# Recognition of a VanZ-like protein by a helical minibinder

The starting design is an 86-residue minibinder that lays three helices against a largely helical surface of its target, a VanZ-like domain-containing protein from Paenibacillaceae.

Target sequence: MKQTNHSPRSWWRWLPALLWMGVIFWLSSRTGDQLGGIMPWFQKLLPFMQSFDWGHFVAYFILAFLLAYGFGARALRWRVRLLVVLLCVLYGVSDEYHQSFVDGRTPDANDIRNDGIGALLAMLALSVPMIRRRWTRFGR

Starting binder sequence: SLEELEEILEILEDDQADAQKDPDDAADVVISILSSLGLLGPEGKEAVRGAVNLMASLSRQANASNIEEVKAEVEEAKEEEAAASQ

This is the structural model for those sequences.
């Protein structure tokens, strides 16, 4: 059982990302009226968020970091960070497709762009030397 | 553990070598996938290529200090192992 308990390829690292993807799906399943009921809570935590349109940016910014956590130390490779951004965009595409079946929701290609921008900014932040140094310890 | 530190050092050194290479292969793949989904016009393709180049460039800029820090941790771990075996 050599080093399996601390393997950088442990699938347990993916659970936060999978959970967050479920949260994104749940929010995507909410009708417009339901989102209006929860928006004040988001604005209390994120006062720059004036409408749920910003939610795509914030949600996918977070998702990108959680996907990078799943990759662990491999996310120190720039090509892996690019893969994370691509995965976020692809999930955003699937999420927009899902939204086409939800009453009160209108799919919008600009949402996919915001998803990609959020993920890209997260991975650019991970490229900052201070954050990368913390990642070398966190990614173990 | 020393083994994990050496693995991280290898990852960083490989990434630095890769970041010196032309990133166009990665940009071409991303552009191909996103274009097949109908997500990119001509300006979008240029933006994706810019973002890919930016990621590679930031790795080139950041890796030197990260590599030196991890090398120091590797040496420290080796010294600890040597001391423990006395």
């Amino acid at each position: 059982m050599k080093q399996t308990n601390h393997s950088p390829r442990s699938w347990w690292r993916w659970l936060p990302a999978l959970l967050w993807m479920g949260v994104i799906f749940w929010l995507s399943s909410r009708t417009g009226d339901q989102l209006g009921g929860i928006m004040p809570w988001f604005q209390k935590l994120l006062p720059f968020m004036q409408s749920f349109d910003w939610g795509h940016f914030v949600a996918y910014f977070i998702l990108a970091f959680l996907l990078a956590y799943g990759f662990g130390a491999r996310a120190l490779r720039w090509r892996v960070r690019l893969l994370v951004v691509l995965l976020c965009v692809l999930y955003g595409v699937s999420d927009e497709y899902h939204q086409s079946f939800v009453d009160g929701r209108t799919p919008d290609a600009n949402d996919i762009r915001n998803d990609g921008i959020g993920a890209l900014l997260a991975m650019l932040a991970l490229s900052v030397p201070m954050i990368r140094r913390r990642w070398t310890r966190f990614g173990r | 553990s020393l083994e994990e530190l050496e693995e991280i050092l290898e990852i960083l050194e490989d990434d630095q070598a890769d970041a010196q290479k032309d990133p166009d292969d990665a940009a071409d793949v991303v552009i191909s996938i996103l274009s097949s989904l109908g997500l990119l016009g001509p300006e979008g393709k240029e933006a994706v290529r810019g973002a890919v180049n930016l990621m590679a460039s930031l790795s080139r800029q950041a890796n030197a200090s990260n590599i030196e820090e991890v090398k120091a941790e590797v040496e420290e771990a080796k010294e600890e192992e040597a001391a423990a075996s006395q």

Binder Asp14, Asp15, Asp18 and Asp25 gather around the target segment Arg77, Trp78 and Arg79, and all three binder helices touch the tryptophan. Nonpolar side chains of helices 2 and 3 cover target Leu82, Leu86, Leu120 and Leu124, while the later turns of helix 3 meet target Arg132 and Arg133.

Every structure and outcome described here is computed, and none comes from a measurement. Each design is compared with the template, the best design up to that point, and its mutations are carried forward only if it improves on that template.

## The central tryptophan and its neighbors

The first design is p.Glu3Asn/p.Val52Arg. Binder Glu3, in helix 1, only grazes target Lys2 and Gln3, whereas Val52, in helix 3, rests against target Trp78 and Leu82. Predicted affinity decreases. The new arginine still touches the tryptophan but not the leucine, and binder Asp25 loses its salt bridge to target Arg79. A long, charged side chain probably suits this nonpolar site poorly, although the two mutations are not tested separately.

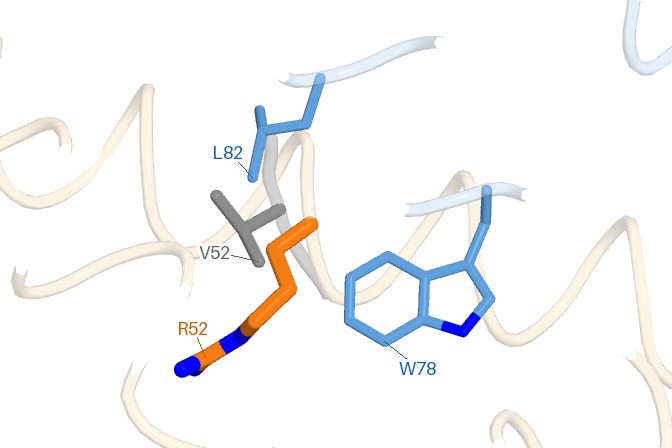
Binder p.Val52Arg beside target Trp78 and Leu82, with the old side chain in gray, the new one in orange and target residues in blue. The close-ups each come from a single predicted structure, whose polar contacts are dashed; some don't hold up in repeat predictions, and the text doesn't count them.

In p.Asp15Met/p.Val52Phe, the same valine becomes aromatic. The design also replaces Asp15 of helix 1, which lies against target Arg77 and hydrogen-bonds to the backbone of target Trp78. The pair is computed to be strongly unfavorable. No reliable binding arrangement emerges, so the new contacts are unknown. Methionine cannot reproduce the carboxylate's hydrogen bond, and phenylalanine may crowd the valine's site; either could be responsible.

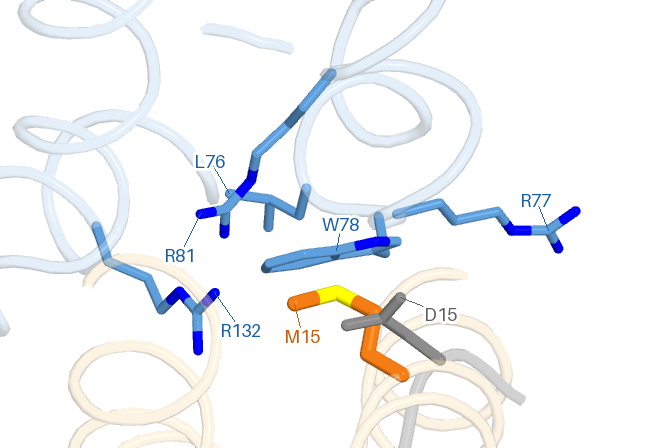
Binder p.Asp15Met with target Leu76, Arg77, Trp78, Arg81 and Arg132.

## Helix 3 opposite target Arg133

The design p.Pro23Asp/p.Glu69Ser alters a binder loop proline that leans on target Trp78 and a helix 3 glutamate that lies along target Arg133, forming a salt bridge. It is expected to be a weaker binder. Both new side chains scarcely reach those partners. Binder Asp18 also gives up its hydrogen bond to target Trp78 and takes the place of binder Asp14 in pairing with target Arg77. Looser contact at either mutated site could account for the decline.

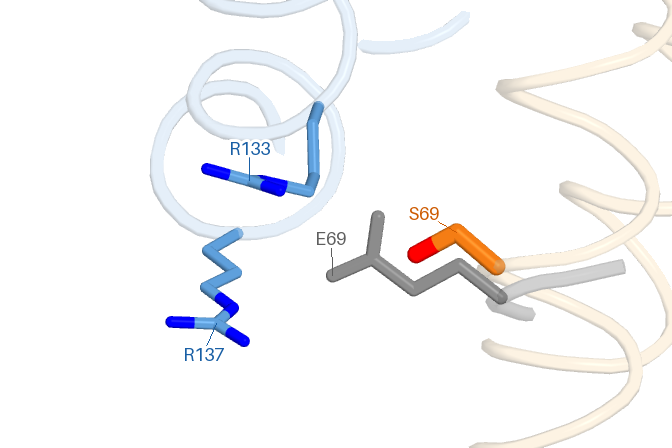
Binder p.Glu69Ser near target Arg133 and Arg137.

With p.Glu3Ser/p.Glu69Tyr, the glutamate paired with target Arg133 becomes aromatic, and the lightly engaged binder Glu3 is shortened. The combination is predicted to be harmless but brings no gain, so the template stays. Binder Tyr69 lies against target Arg133 and hydrogen-bonds to target Arg137. The salt bridge thus appears dispensable, at least when other contacts replace it.

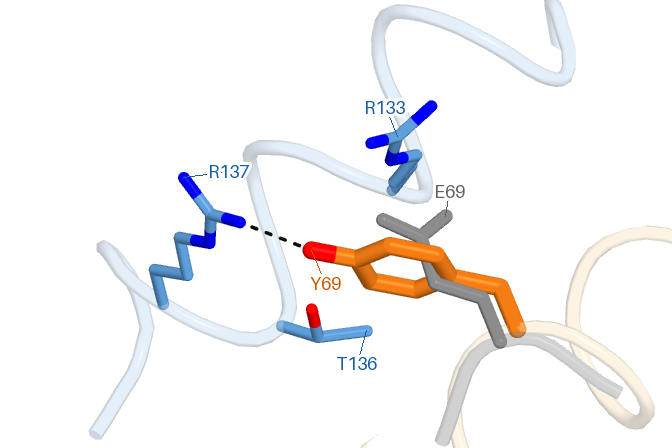
Binder p.Glu69Tyr with target Arg133, Thr136 and Arg137.

## Nonpolar side chains at the center and edges

In p.Ile8Thr/p.Ala56Val, the binder residues replaced are Ile8 of helix 1, which touches target Thr136, and Ala56 of helix 3, which touches target Trp78. Predicted affinity increases, and this design becomes the template. Both new residues keep those partners. Along helix 3, Met55 gains contact with target Trp78 as binder Ser59 loses it, while binder Leu58 and Ala62 reach target Leu124 and Arg132, respectively. Valine may fill the space beside the indole ring better, and threonine may suit a polar neighbor, but neither can be credited alone.

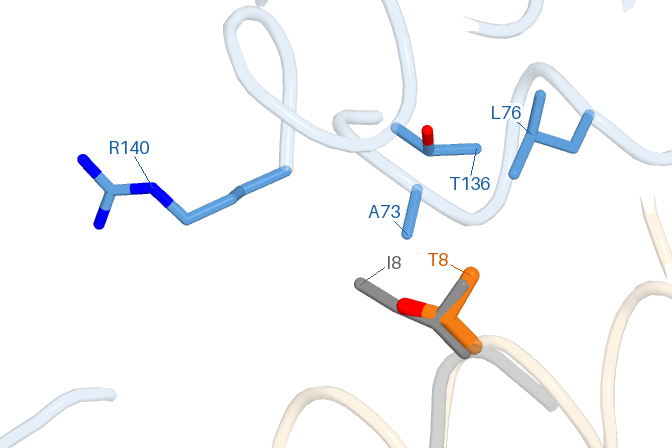
Binder p.Ile8Thr among target Ala73, Leu76, Thr136 and Arg140.

The next design, p.Leu39Ser/p.Glu73Lys, replaces a binder loop leucine that meets target Ile112 and reverses the charge of a helix 3 glutamate paired with target Arg137. Predicted affinity decreases sharply. The serine sits against target Arg113 instead, the lysine finds no lasting partner, and the binder aspartates around target Trp78 rearrange. Losing a hydrophobic contact and placing a positive charge near an arginine are both plausible costs.

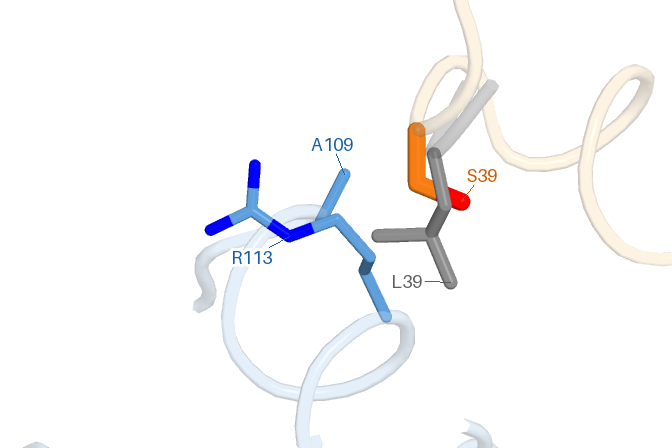
Binder p.Leu39Ser near target Ala109 and Arg113, with the old binder superimposed on the new pose.

## Polar contacts and the rim of the site

Binder Ala19, in helix 1, only brushes target Trp78, while Asn63, in helix 3, hydrogen-bonds to target Arg132. Changing both, in p.Ala19Arg/p.Asn63Ser, is predicted to be very harmful. The binder can no longer be placed on the target with confidence, so any explanation is tentative. The added arginine may be repelled by the target's own arginines, and serine may be too short to keep the hydrogen bond.

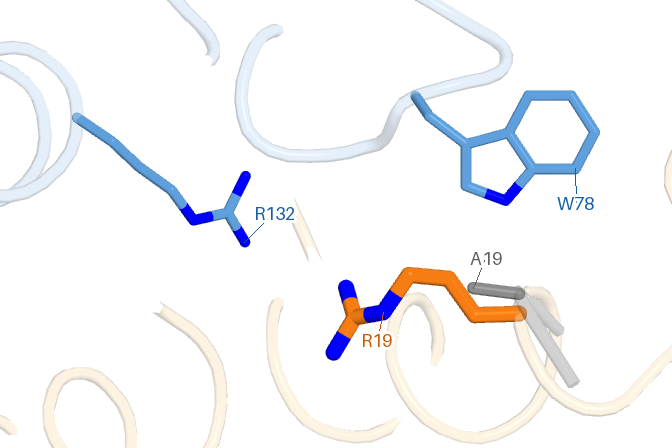
Binder p.Ala19Arg with target Trp78 and Arg132.

The design p.Thr8Asn/p.Asp25Tyr changes the threonine beside target Thr136, together with the helix 2 aspartate that forms a salt bridge to target Arg79. It is expected to be a much weaker binder. Although the asparagine hydrogen-bonds to the backbone of target Thr136, the tyrosine makes no stable contact. Binder Asp18 now rests against target Trp78 without hydrogen-bonding to it and no longer lies along target Arg79, and binder Pro23 leaves the tryptophan. Disruption of this acidic cluster is a likely cause, though the asparagine may contribute.

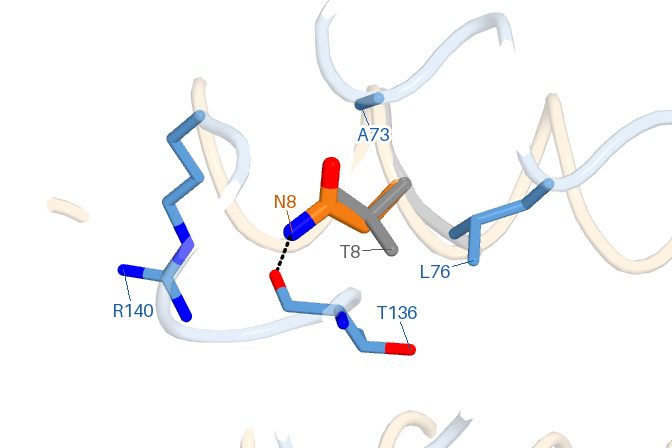
Binder p.Thr8Asn among target Ala73, Leu76, Thr136 and Arg140.

In p.Ala17Glu/p.Ala64Pro, the alanines replaced belong to helices 1 and 3, and neither has a regular partner on the target. Predicted affinity is essentially unchanged, and the template is retained. The new residues also stay clear of the target, while binder Ala62 and Asn66 lose their contacts with target Arg132. Proline usually strains a helix, but no net penalty appears in this pair.

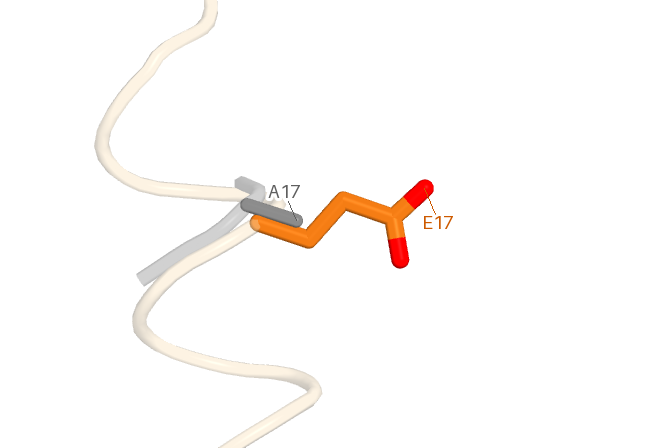
Binder p.Ala17Glu, with no target residue near enough to be drawn.

## Packing around target Leu76 and Trp78

Two helix 1 side chains grow in p.Leu12Trp/p.Ala19Leu: Leu12, which sits against target Leu76, and Ala19, at the fringe of target Trp78. The result is computed to be highly unfavorable. Binder Leu19 does settle on the target tryptophan, but binder Trp12 abandons the leucine and only skims target Arg132 and Arg133. Binder Ile11, Asp25 and Met55 lose their interactions with target Ala73, Arg79 and Trp78, respectively. The added bulk probably keeps helix 1 from seating as before.

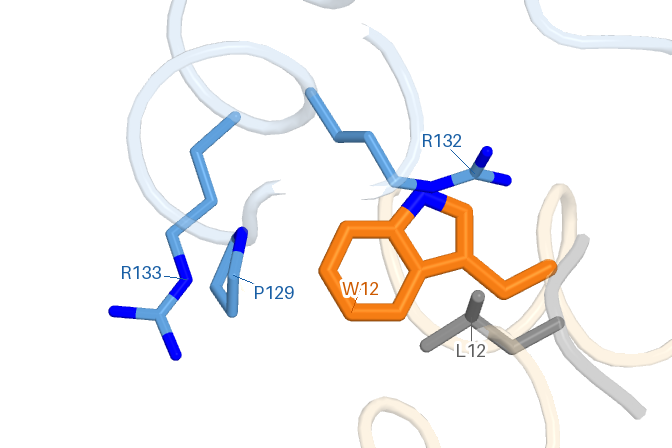
Binder p.Leu12Trp near target Pro129, Arg132 and Arg133, with the old binder overlaid on the new pose.

The design p.Ala26Pro/p.Met55Ser changes a helix 2 alanine touching target Trp78 and a helix 3 methionine spanning target Trp78, Arg81 and Leu82. It is computed to be roughly neutral and is not carried forward. The proline stays on the tryptophan, but the binder shifts, and its Ser55 hydrogen-bonds to target Ser127 through both backbone and side chain. Binder Glu7 and Asp15 gain salt bridges to target Arg74 and Arg132. These polar interactions may offset the lost packing and the lost hydrogen bond from binder Asp18 to target Trp78.

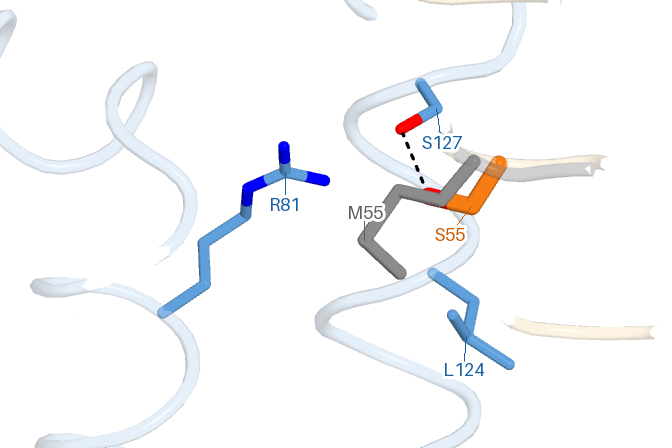
Binder p.Met55Ser with target Arg81, Leu124 and Ser127, with the old binder superimposed on the new pose.

In p.Pro23Met/p.Val56Met, methionines replace two binder residues that rest on target Trp78, one in a loop and one in helix 3. Predicted affinity decreases greatly. The modelled complex is too uncertain to reveal new contacts. The space around the indole may accept compact side chains more readily than long, flexible ones, and the loop may also depend on the rigidity of proline.

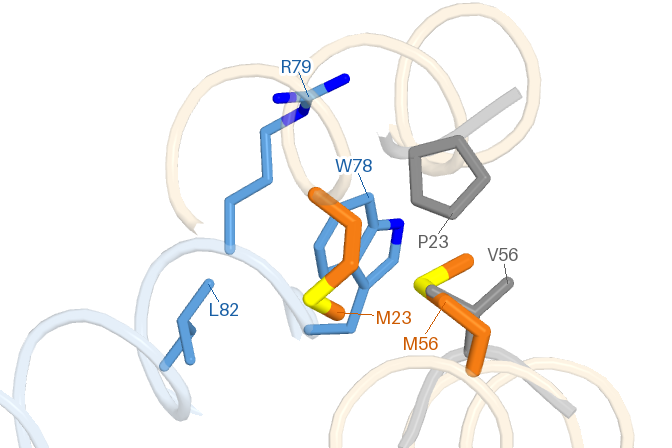
Binder p.Pro23Met/p.Val56Met near target Trp78, Arg79 and Leu82, with the variant laid onto the template's pose.

## The flank from target Arg132 to Arg140

The design p.Glu4Ala/p.Gln61Glu trims a helix 1 glutamate that lies against target Arg140 and adds a charge at a helix 3 position with no persistent target contact. It is predicted to be helpful, and both mutations join the template. The alanine hardly reaches the arginine, and the new glutamate remains unengaged. Binder Glu73 now pairs with target Arg140, and binder Asn66 hydrogen-bonds to target Thr136, which binder Thr8 no longer touches. The mutated residues' own contacts do not explain the gain, which may arise indirectly from this rearrangement.

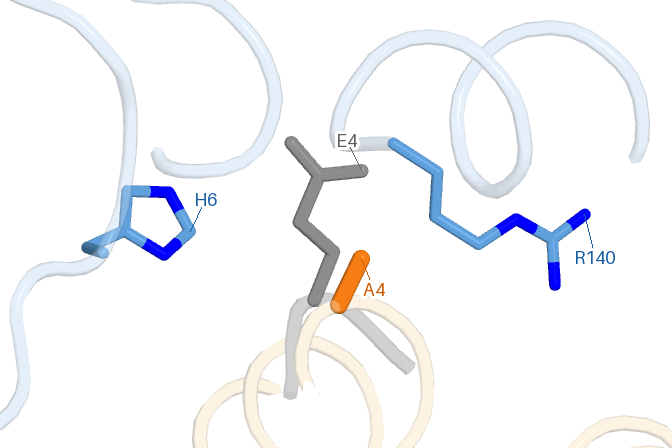
Binder p.Glu4Ala beside target His6 and Arg140.

In p.Asp22Pro/p.Asn66Gln, proline replaces a binder loop aspartate that has no regular target partner, and the helix 3 amide bonded to target Thr136 grows by a methylene group. This design is expected to be a stronger binder and becomes the template. Binder Gln66 keeps that hydrogen bond and adds one to target Arg132, against which it also lies. Binder Leu34 and Leu58 lose touch with target Leu86 and Ser127. The longer amide may bridge the two polar partners better, while the proline, still off the target, may stiffen its loop; their shares cannot be separated.

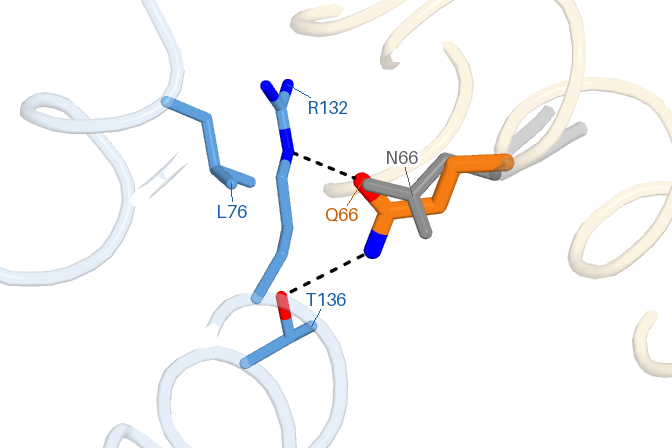
Binder p.Asn66Gln with target Leu76, Arg132 and Thr136.

## Along helices 1 and 2

Two glutamates early in helix 1, neither in sustained contact with the target, change in p.Glu3Gln/p.Glu6Phe. Predicted affinity stays about level, and the mutations are not kept. Neither new side chain engages the target, although binder Thr8 gains a hydrogen bond to target Arg140. These positions seem to contribute little to recognition.

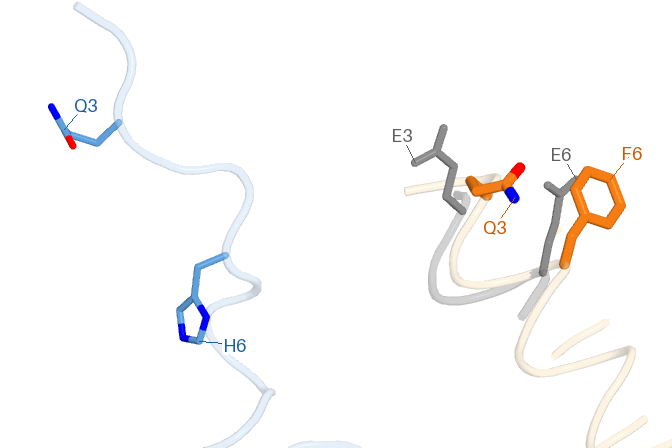
Binder p.Glu3Gln/p.Glu6Phe with target Gln3 and His6.

The design p.Asp18Trp/p.Ile33Trp introduces two large rings. In the template, Asp18 of helix 1 hydrogen-bonds to target Trp78 and forms a close salt bridge with target Arg79, while Ile33 of helix 2 meets target Leu86. The pair is computed to be unfavorable. Binder Trp33 covers target Leu86 and Leu90, but binder Trp18 merely rests on target Arg79, which also loses its salt bridge to binder Asp25. The wider hydrophobic contact apparently fails to repay the lost polar interactions.

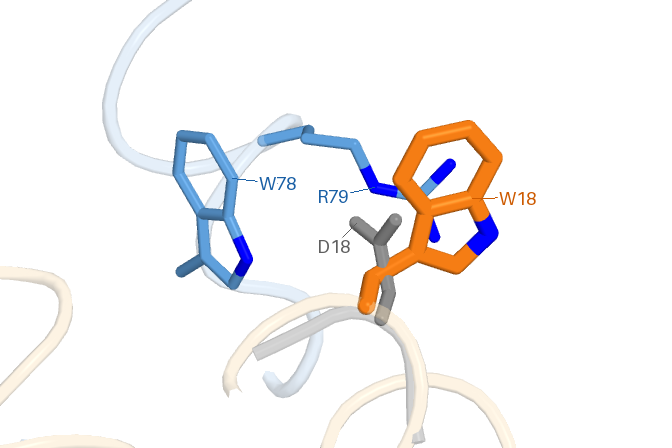
Binder p.Asp18Trp beside target Trp78 and Arg79.

## The interface as a whole

The best design overall is p.Glu4Ala/p.Ile8Thr/p.Asp22Pro/p.Ala56Val/p.Gln61Glu/p.Asn66Gln. It is expected to be a much stronger binder than the starting design, and its interface is modelled with confidence.

Its sequence: SLEALEETLEILEDDQADAQKPPDDAADVVISILSSLGLLGPEGKEAVRGAVNLMVSLSREANASQIEEVKAEVEEAKEEEAAASQ

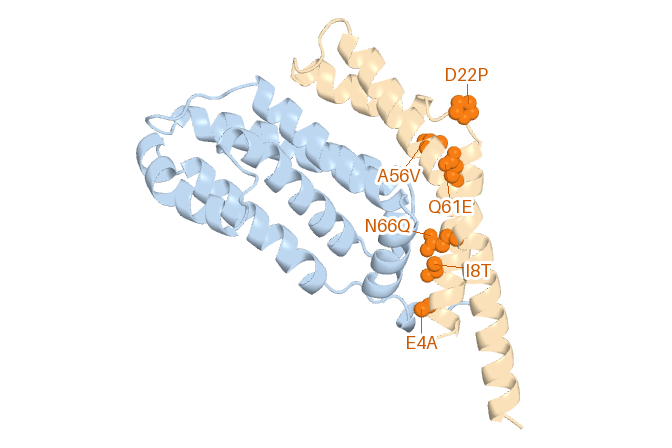
The whole final complex, with the target in pale blue, the binder in pale orange and side chains that differ from the start as orange spheres.

The predictions favor a binder that surrounds target Trp78 with compact side chains and meets the flanking arginines with carboxylates. Binder Pro23, Ala26 and Val56 line the indole, Asp18 hydrogen-bonds to it, and Asp15 holds its backbone. Binder Asp14 pairs with target Arg77, and binder Asp18 and Asp25 pair with target Arg79.

Beyond this center, the favored surface is aliphatic: binder Leu12 on target Leu76, binder Val30, Ile33 and Val52 over target Leu82 and Leu86, binder Leu39 on target Ile112, and helix 3 across target Leu120 and Leu124. Near target Arg132 and Thr136, the predictions favor hydrogen-bonding amides, supplied by binder Asn63 and Gln66.

Because the mutations come in pairs, the warnings are inferences. The predictions argue against removing the central aspartates or binder Pro23, adding positive charge near the target's arginines, and placing long or bulky side chains at binder positions 12, 19, 52 and 56. Around these closely fitted sites, they favor modest changes in size that leave the acidic cluster intact.